A methionine on a surface loop, with a glutamate and a histidine nearby, marks the binding site on this target, an NADP-dependent oxidoreductase from Actinomycetes. The design is a 66-residue minibinder with two helices and a C-terminal tail.

Target sequence: MPRAVQFNRFGPTDELEVVSVDAPRPGDGEVRVRVLAAGLNPVDWKIVADQAVARHYGFTGFPSGNGNDLAGVVDEIGPGVAGFRTGDRVFGGGRFLAQADFTVARADTLHSTPDGLTDEQAGTLDIAGRTAMAEVRHLAPSADDTILVSAAAGGVGVLAAQLARRAGARVIGTASVANHDYLRRRGIEPVGYGEGMPDRIRELAPEGVTAVLDHHGRETIDLGLALGVPPERINSIADKRYADEVGVMSVGGAEAEAGDLDELAALIAAGDIDLPIDAIYPVERVREAYAHLTAGHLRGKVVLTFE

Starting binder: NEEIFALLRAANKAVVKEQAETRAKRKATGSGEEAEALRALELALFALYRLVKALQHEYGDDYDEF

In silico complex, binder last:
Amino acid sequence: MPRAVQFNRFGPTDELEVVSVDAPRPGDGEVRVRVLAAGLNPVDWKIVADQAVARHYGFTGFPSGNGNDLAGVVDEIGPGVAGFRTGDRVFGGGRFLAQADFTVARADTLHSTPDGLTDEQAGTLDIAGRTAMAEVRHLAPSADDTILVSAAAGGVGVLAAQLARRAGARVIGTASVANHDYLRRRGIEPVGYGEGMPDRIRELAPEGVTAVLDHHGRETIDLGLALGVPPERINSIADKRYADEVGVMSVGGAEAEAGDLDELAALIAAGDIDLPIDAIYPVERVREAYAHLTAGHLRGKVVLTFE
Amino acid sequence: NEEIFALLRAANKAVVKEQAETRAKRKATGSGEEAEALRALELALFALYRLVKALQHEYGDDYDEF
Repeated sequence: MPRAVQFNRFGPTDELEVVSVDAPRPGDGEVRVRVLAAGLNPVDWKIVADQAVARHYGFTGFPSGNGNDLAGVVDEIGPGVAGFRTGDRVFGGGRFLAQADFTVARADTLHSTPDGLTDEQAGTLDIAGRTAMAEVRHLAPSADDTILVSAAAGGVGVLAAQLARRAGARVIGTASVANHDYLRRRGIEPVGYGEGMPDRIRELAPEGVTAVLDHHGRETIDLGLALGVPPERINSIADKRYADEVGVMSVGGAEAEAGDLDELAALIAAGDIDLPIDAIYPVERVREAYAHLTAGHLRGKVVLTFE
Repeated sequence: NEEIFALLRAANKAVVKEQAETRAKRKATGSGEEAEALRALELALFALYRLVKALQHEYGDDYDEF
């Protein structure tokens, strides 16, 4: 019997349950995907926790499915679909629909999974990949830049830091000490959190920091301003409300372009950008997977598998 | 009013896109009078971005995307 992750009232991620559902059928312009992997994002539990957030993302009522990011195999083709065949590996997004054994998606929202990309990696890209591509493109990094990237080993930050480095910028990344050697191997200069962090950054970059990509929140935004970074060169995806209050940028995945995920997937498949998978959980352990995500100090993404 | 929300979101997207394009063109140009004009335009677009954001806050549209 096909499984789906659902919730029946707003609350903590303890509200998530794995239930039996009928496999859906694709209509016109749709395909059915047999899901192999579904990535987790912080917005997933924010939606479960808060009706206003859920309504912003299109919540229509209970029972509700969960998640957005998915990867799998095309299982059934609906009428009028061109460009996909059963057996094709695909990835994409489907808010409320991703965390199920079978889900239906419009064919024009799916991306072909390149051979060098695992389904676990592909299933974590839709939100984090669009976000990283959009914020880095908007910043337009160059060899003249020294960019402070917060949470530089996290799900979005790891992609953003490498994209900025690839564009020629010097990148200083904040992260837990356990992730510092990893960041160095990717050409990113690590800095630990905690007391003295601003001074450590000033010592690393006596010529100054020219831009900030924030994935941590208010502390990083305030630091960028205190370091003298122009407000139009500070971007936060972690605290949009505070970013707007203090007059910095909050460009995110809404500004992604149609080819962004295909380009990023190809870079990861080629080994030019690394996307680490911090932890893999069977879908039956979805509550534990979200607890792991919220505990922090990750290297990359957390993903559910459907076997 | 939902029309106002839609207009403000469309304006925000247009300003962000134009700012990114202006910035890229300025960096490709390097220096000189054209680059200085592009810098001035980039800063004007930033001011407009902040105005659109202030209006979005007034109408209650400030949820995180991530």

That methionine is the target's M249, and it meets F46 and Y49 on the binder's second helix. The first helix runs past the target's H138, while the tail reaches toward the target's K46, H56 and Y57. All structures and binding effects described here are computed, not measured. Each variant makes one substitution in the binder and is compared with its parent, the best design up to that point.

## Position 5

What does F5Q, an exchange of an aromatic ring for an amide in the first helix, do to binding?

It is predicted to be neutral. Neither side chain holds a lasting contact with the target, which probably explains why so different a chemistry goes unnoticed. The parent keeps F5.

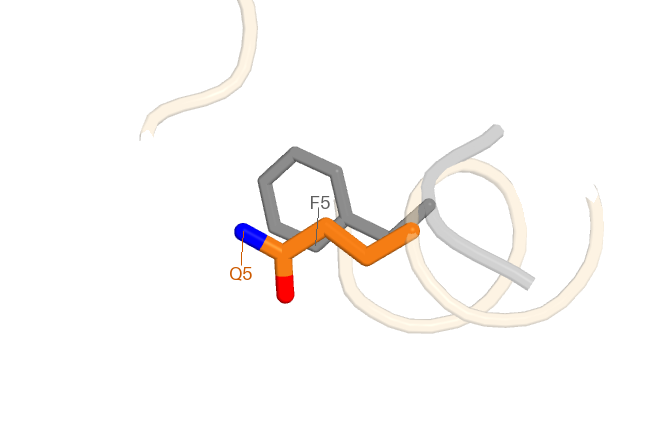
F5Q, with the old side chain in gray and the new one in orange; target residues, blue in close-ups, are too distant to appear here. Here and below, any dashes link polar atoms that lie close in one sampled model; the text goes by what most predictions agree on, which may be fewer bonds.

## Position 46

How does the complex respond to F46S in the second helix?

The substitution is predicted to destabilize it severely. F46 lies against the target's P231, E232 and M249, where the proline ring and methionine side chain offer good nonpolar partners for a phenyl group. The serine variant cannot be placed reliably on the target, so its contacts are unknown. A small hydroxyl side chain presumably cannot cover this patch, and F46 stays.

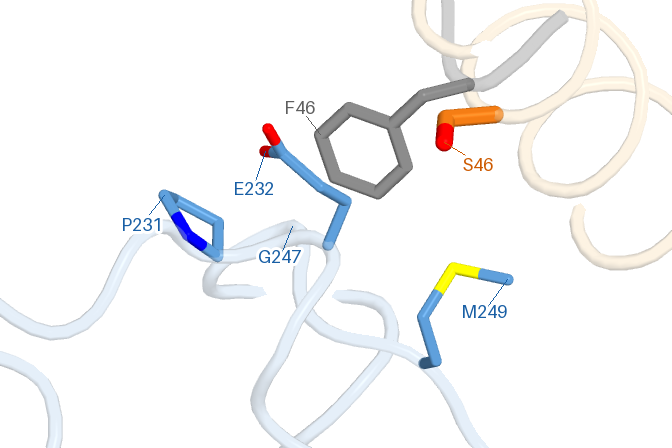
F46S beside the target's P231, E232, G247 and M249.

## Position 62

What follows when D62P puts a proline in the tail?

The variant is more likely to bind, by the model. D62 forms a salt bridge with the target's R241, whereas the proline has no regular partner. Elsewhere, the binder's F66 settles against the target's V53 and H56, and the binder's K53 no longer sits near the like charge of the target's K240, although some packing on the target's A52 and R241 is lost.

Proline restricts the backbone and may favor a tail arrangement worth more than the salt bridge. D62P becomes part of the parent.

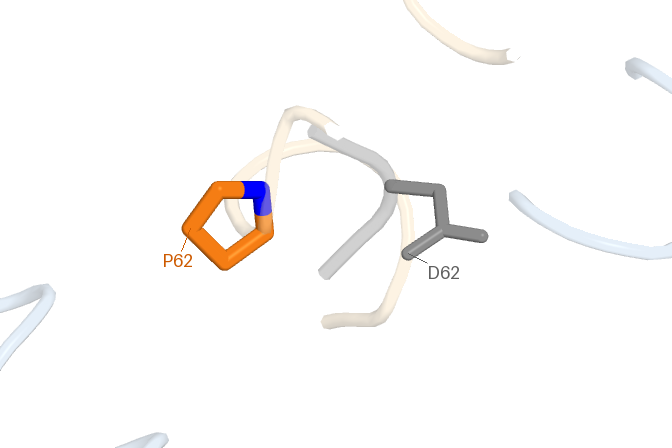
D62P, with the old binder laid onto the new pose and no target residue near enough to draw.

## Position 20

A20G removes a methyl group from the first helix. What is the effect?

It is predicted to strengthen binding. A20 rests on the target's H138, which glycine only grazes, and the binder's R23 also loses its packing against the target's L139. These contacts do not explain the gain, particularly as glycine usually makes a helix less stable. The parent now carries A20G/D62P.

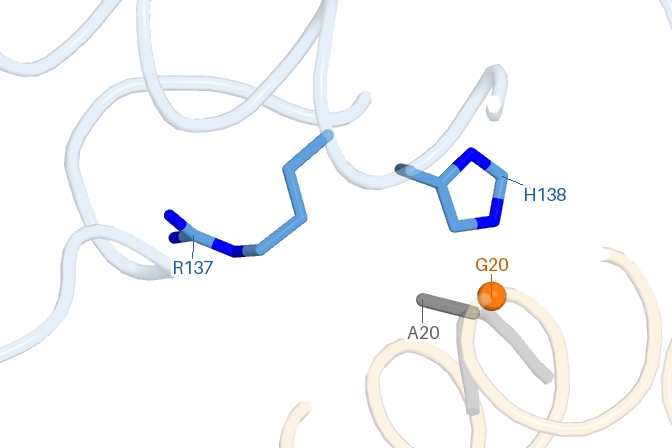
A20G next to the target's R137 and H138.

## Threonine at position 66

How does F66T, at the tip of the tail, compare with the parent?

By the model, it is about equally likely to bind. The parent's phenylalanine leans on the target's V53 and H56, while threonine only brushes the target's V43, Y57, T131 and K240. The ring's packing therefore seems to add little, in contrast to that of F46. The substitution is not carried forward.

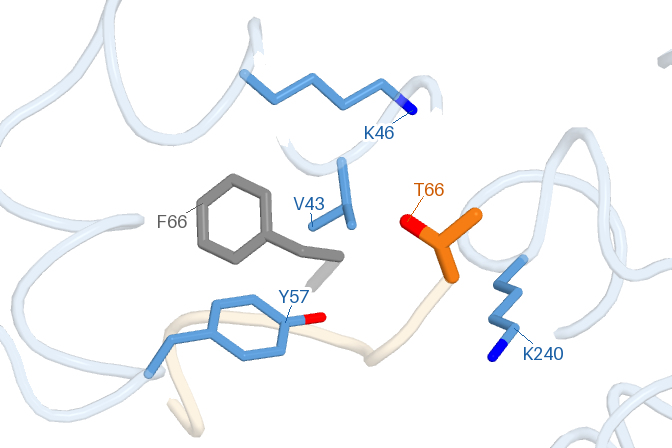
F66T, with the old binder laid onto the new pose, among the target's V43, K46, Y57 and K240.

## Glycine at position 66

What if F66G removes that side chain altogether?

Predicted binding is essentially unchanged. Glycine gives up the ring's contacts with the target's V53 and H56 and just reaches the target's A254. The binder's Y63 picks up packing on V53, which may compensate in part. Together with the threonine result, this suggests that the terminal side chain is dispensable in this parent, which nonetheless retains F66.

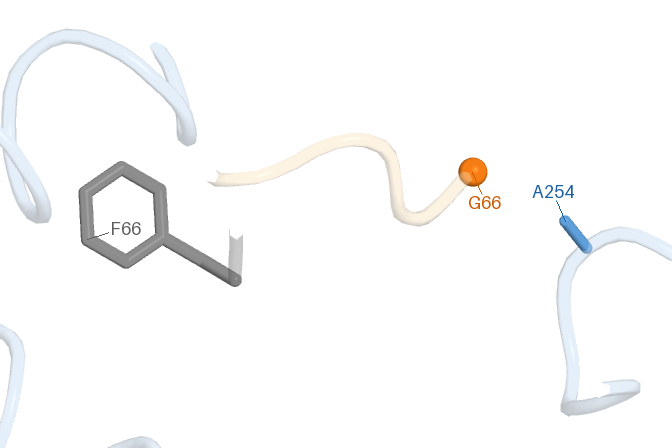
F66G near the target's A254, with the old binder laid onto the new pose.

## Position 61

D61V replaces an acidic tail residue with a branched, nonpolar one. How does the variant fare?

The substitution is predicted to be beneficial. Neither residue engages the target steadily, but the neighbors shift: P62 now meets the target's H56, and Y63 lies along the target's K240 and R241. Meanwhile, the binder's H57 loses its hold on the target's D244, and the binder's K13 loses a hydrogen bond to the backbone of the target's A254.

The benefit is probably indirect, perhaps because valine changes the shape the tail prefers. The parent becomes A20G/D61V/D62P.

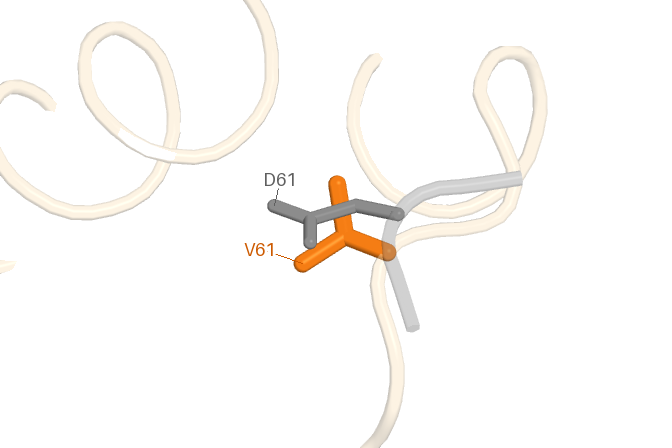
D61V, with no target residue close enough to be shown.

## Position 65

Does it matter if E65M trades a carboxylate for a thioether?

The trade is predicted to be neutral. In this parent, E65 lies against the target's V43, K46 and Y57 and forms a salt bridge with K46. Methionine loses K46 but adds the target's V53, keeping the packing on V43 and Y57 and the hydrogen bond from its own backbone to Y57. Nonpolar contact may offset the lost charge pair. E65 remains.

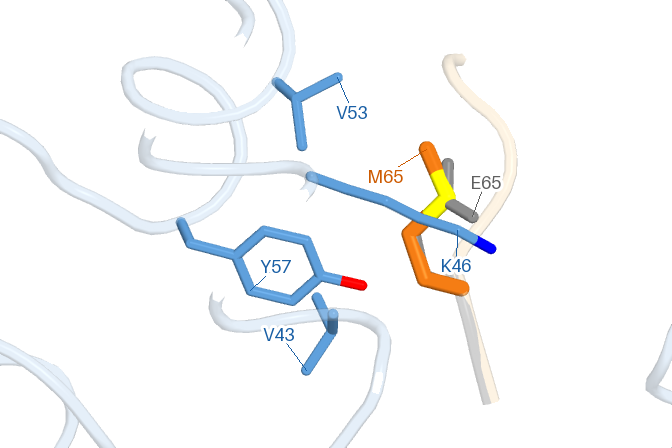
E65M among the target's V43, K46, V53 and Y57.

## Position 63

What happens when Y63R brings a positive charge into the tail?

The model finds the variant neither more nor less likely to bind. Tyrosine packs against the target's K240, R241 and D244 and hydrogen-bonds to D244. Arginine still lies along K240 and R241 and forms a salt bridge with D244, but its charge comes close to that of R241, and the binder's K53 loses contact with D244. Attraction and repulsion plausibly cancel on this patch of mixed charge, and the parent keeps Y63.

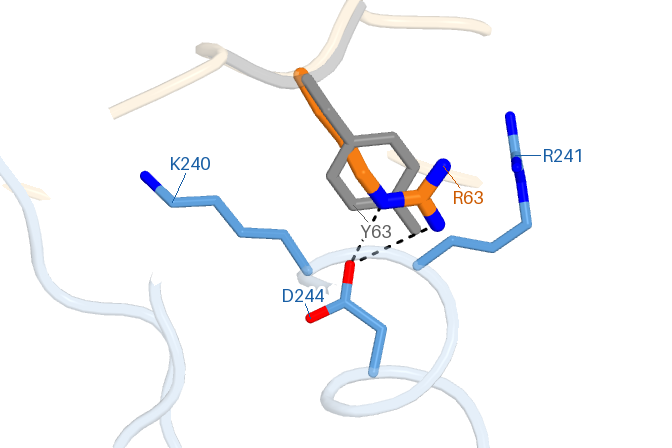
Y63R against the target's K240, R241 and D244.

## Position 18

E18R reverses a charge on the first helix. Does the complex respond?

Its predicted stability stays about the same. Neither glutamate nor arginine has a consistent partner on the target. A close approach of like charges, between the binder's E21 and the target's E257, disappears without evident benefit. The substitution is set aside.

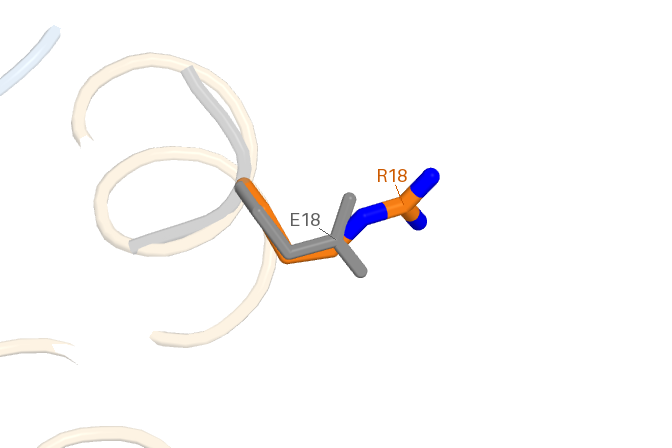
E18R, with no target residue within drawing range.

## Position 27

What is the result of K27N, which puts a shorter, uncharged side chain in the first helix?

The predicted effect is neutral. K27 hydrogen-bonds to the target's S142 and the backbone of A140 and forms a salt bridge with D145, but it also sits near the target's positively charged R233. Asparagine keeps only the bond to A140, while the binder's Q19 and R23 adjust their contacts. Relief from repulsion, along with those adjustments, may balance the losses. K27 is retained.

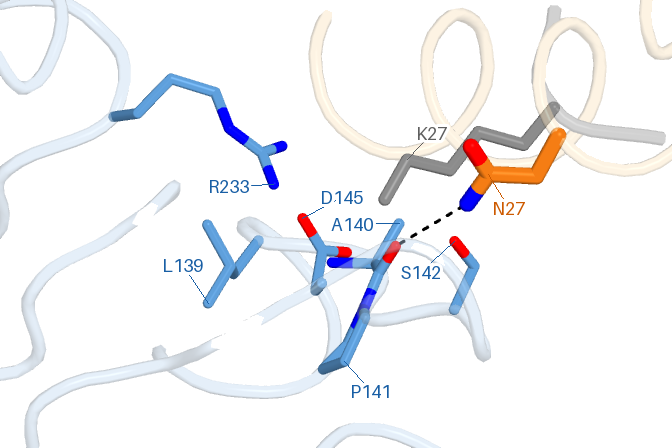
K27N with the target's L139, A140, P141, S142, D145 and R233.

## Position 50

How does R50Y, one helical turn from F46, affect the design?

It is predicted to weaken binding. Arginine merely skims the target's G247, whereas tyrosine presses against the target's D244, G247 and V248 and hydrogen-bonds to the backbone of A243 and V248. However, the binder's K53 loses its packing on D244, and F66 loses both its packing and its backbone hydrogen bond with the target's G253.

Accommodating the ring may disturb more than it adds, so a busier local interface need not mean a better design. R50 stays.

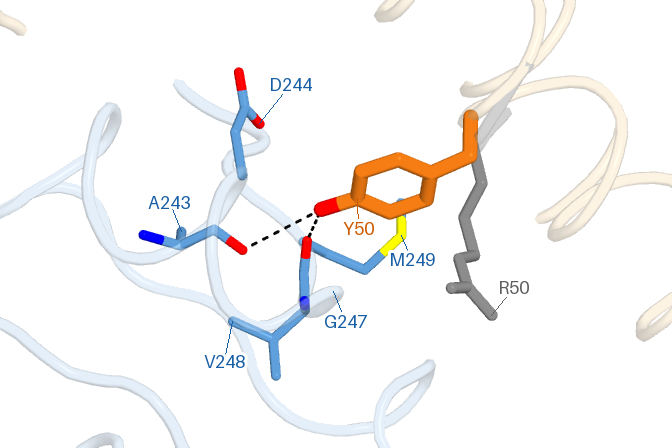
R50Y beside the target's A243, D244, G247, V248 and M249.

## Lysine at position 9

R9K keeps a positive charge in the first helix but changes the group that carries it. What follows?

Binding is predicted to stay much as it is. Arginine hydrogen-bonds to the target's H56, while lysine makes only glancing contact with it. That bond appears to contribute little, and the parent is unchanged.

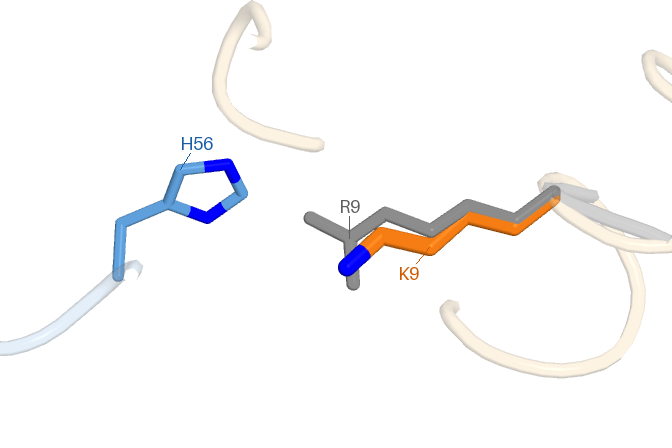
R9K near the target's H56.

## Position 24

What does the added hydroxyl of A24S do?

It is predicted neither to stabilize nor to destabilize the complex. Alanine and serine both sit at the fringe of the interface, scarcely reaching the target's A140 from the first helix. Either small residue seems to fit, and A24 is kept.

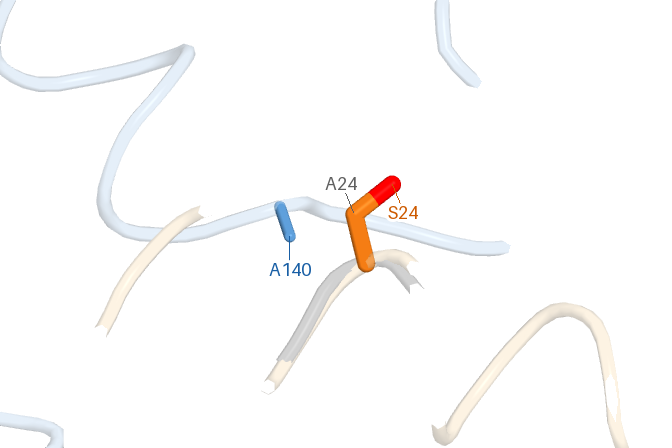
A24S near the target's A140.

## Glutamine at position 9

How does the binder fare when R9Q removes the positive charge at this position?

This substitution is predicted to be neutral. Like lysine, glutamine replaces the hydrogen bond to the target's H56 with a faint contact. The two variants together suggest that neither the bond nor the charge matters much here, and R9 remains.

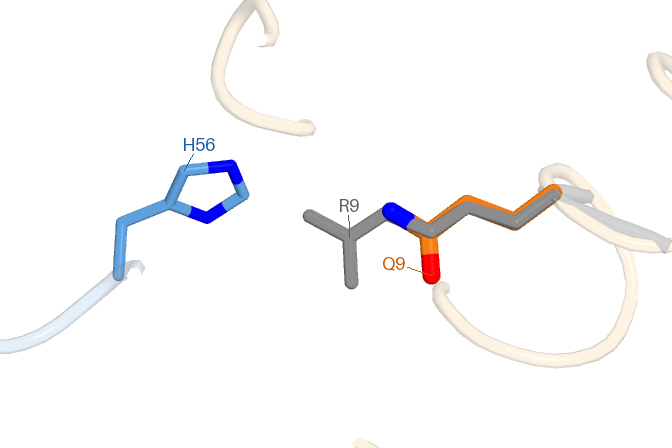
R9Q alongside the target's H56.

## The resulting design and its interface

The best design of the series is A20G/D61V/D62P, which by the model is far more likely to bind than the starting binder and has a confidently predicted interface.

Final binder: NEEIFALLRAANKAVVKEQGETRAKRKATGSGEEAEALRALELALFALYRLVKALQHEYGVPYDEF

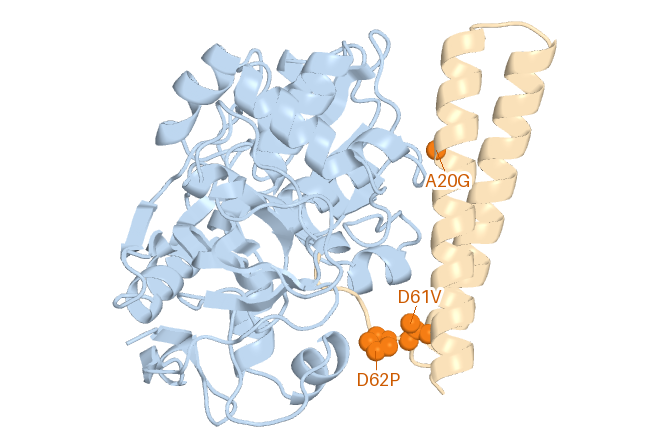
The whole final complex, with the target in pale blue, the binder in pale orange and the substitutions A20G/D61V/D62P as orange spheres.

The predictions favor a large nonpolar side chain, here phenylalanine, at binder position 46 to cover the target's P231, E232 and M249. Around it, the binder's Y49 meets the target's M249 and S250, the binder's R39 and L43 engage E232, and the binder's V16, Q19 and R23 gather at the target's H138. These contacts appear in both the starting and final models, but no substitution tests their worth.

The predictions also favor glycine over alanine at position 20, and valine and proline over aspartate at 61 and 62, where they probably act through the shape of the tail. Binder positions 9, 27, 63, 65 and 66 contact the target yet tolerate the replacements tried, as do the peripheral positions 5, 18 and 24. The choices to avoid, by the model, are tyrosine at position 50 and, above all, a small polar residue such as serine at position 46.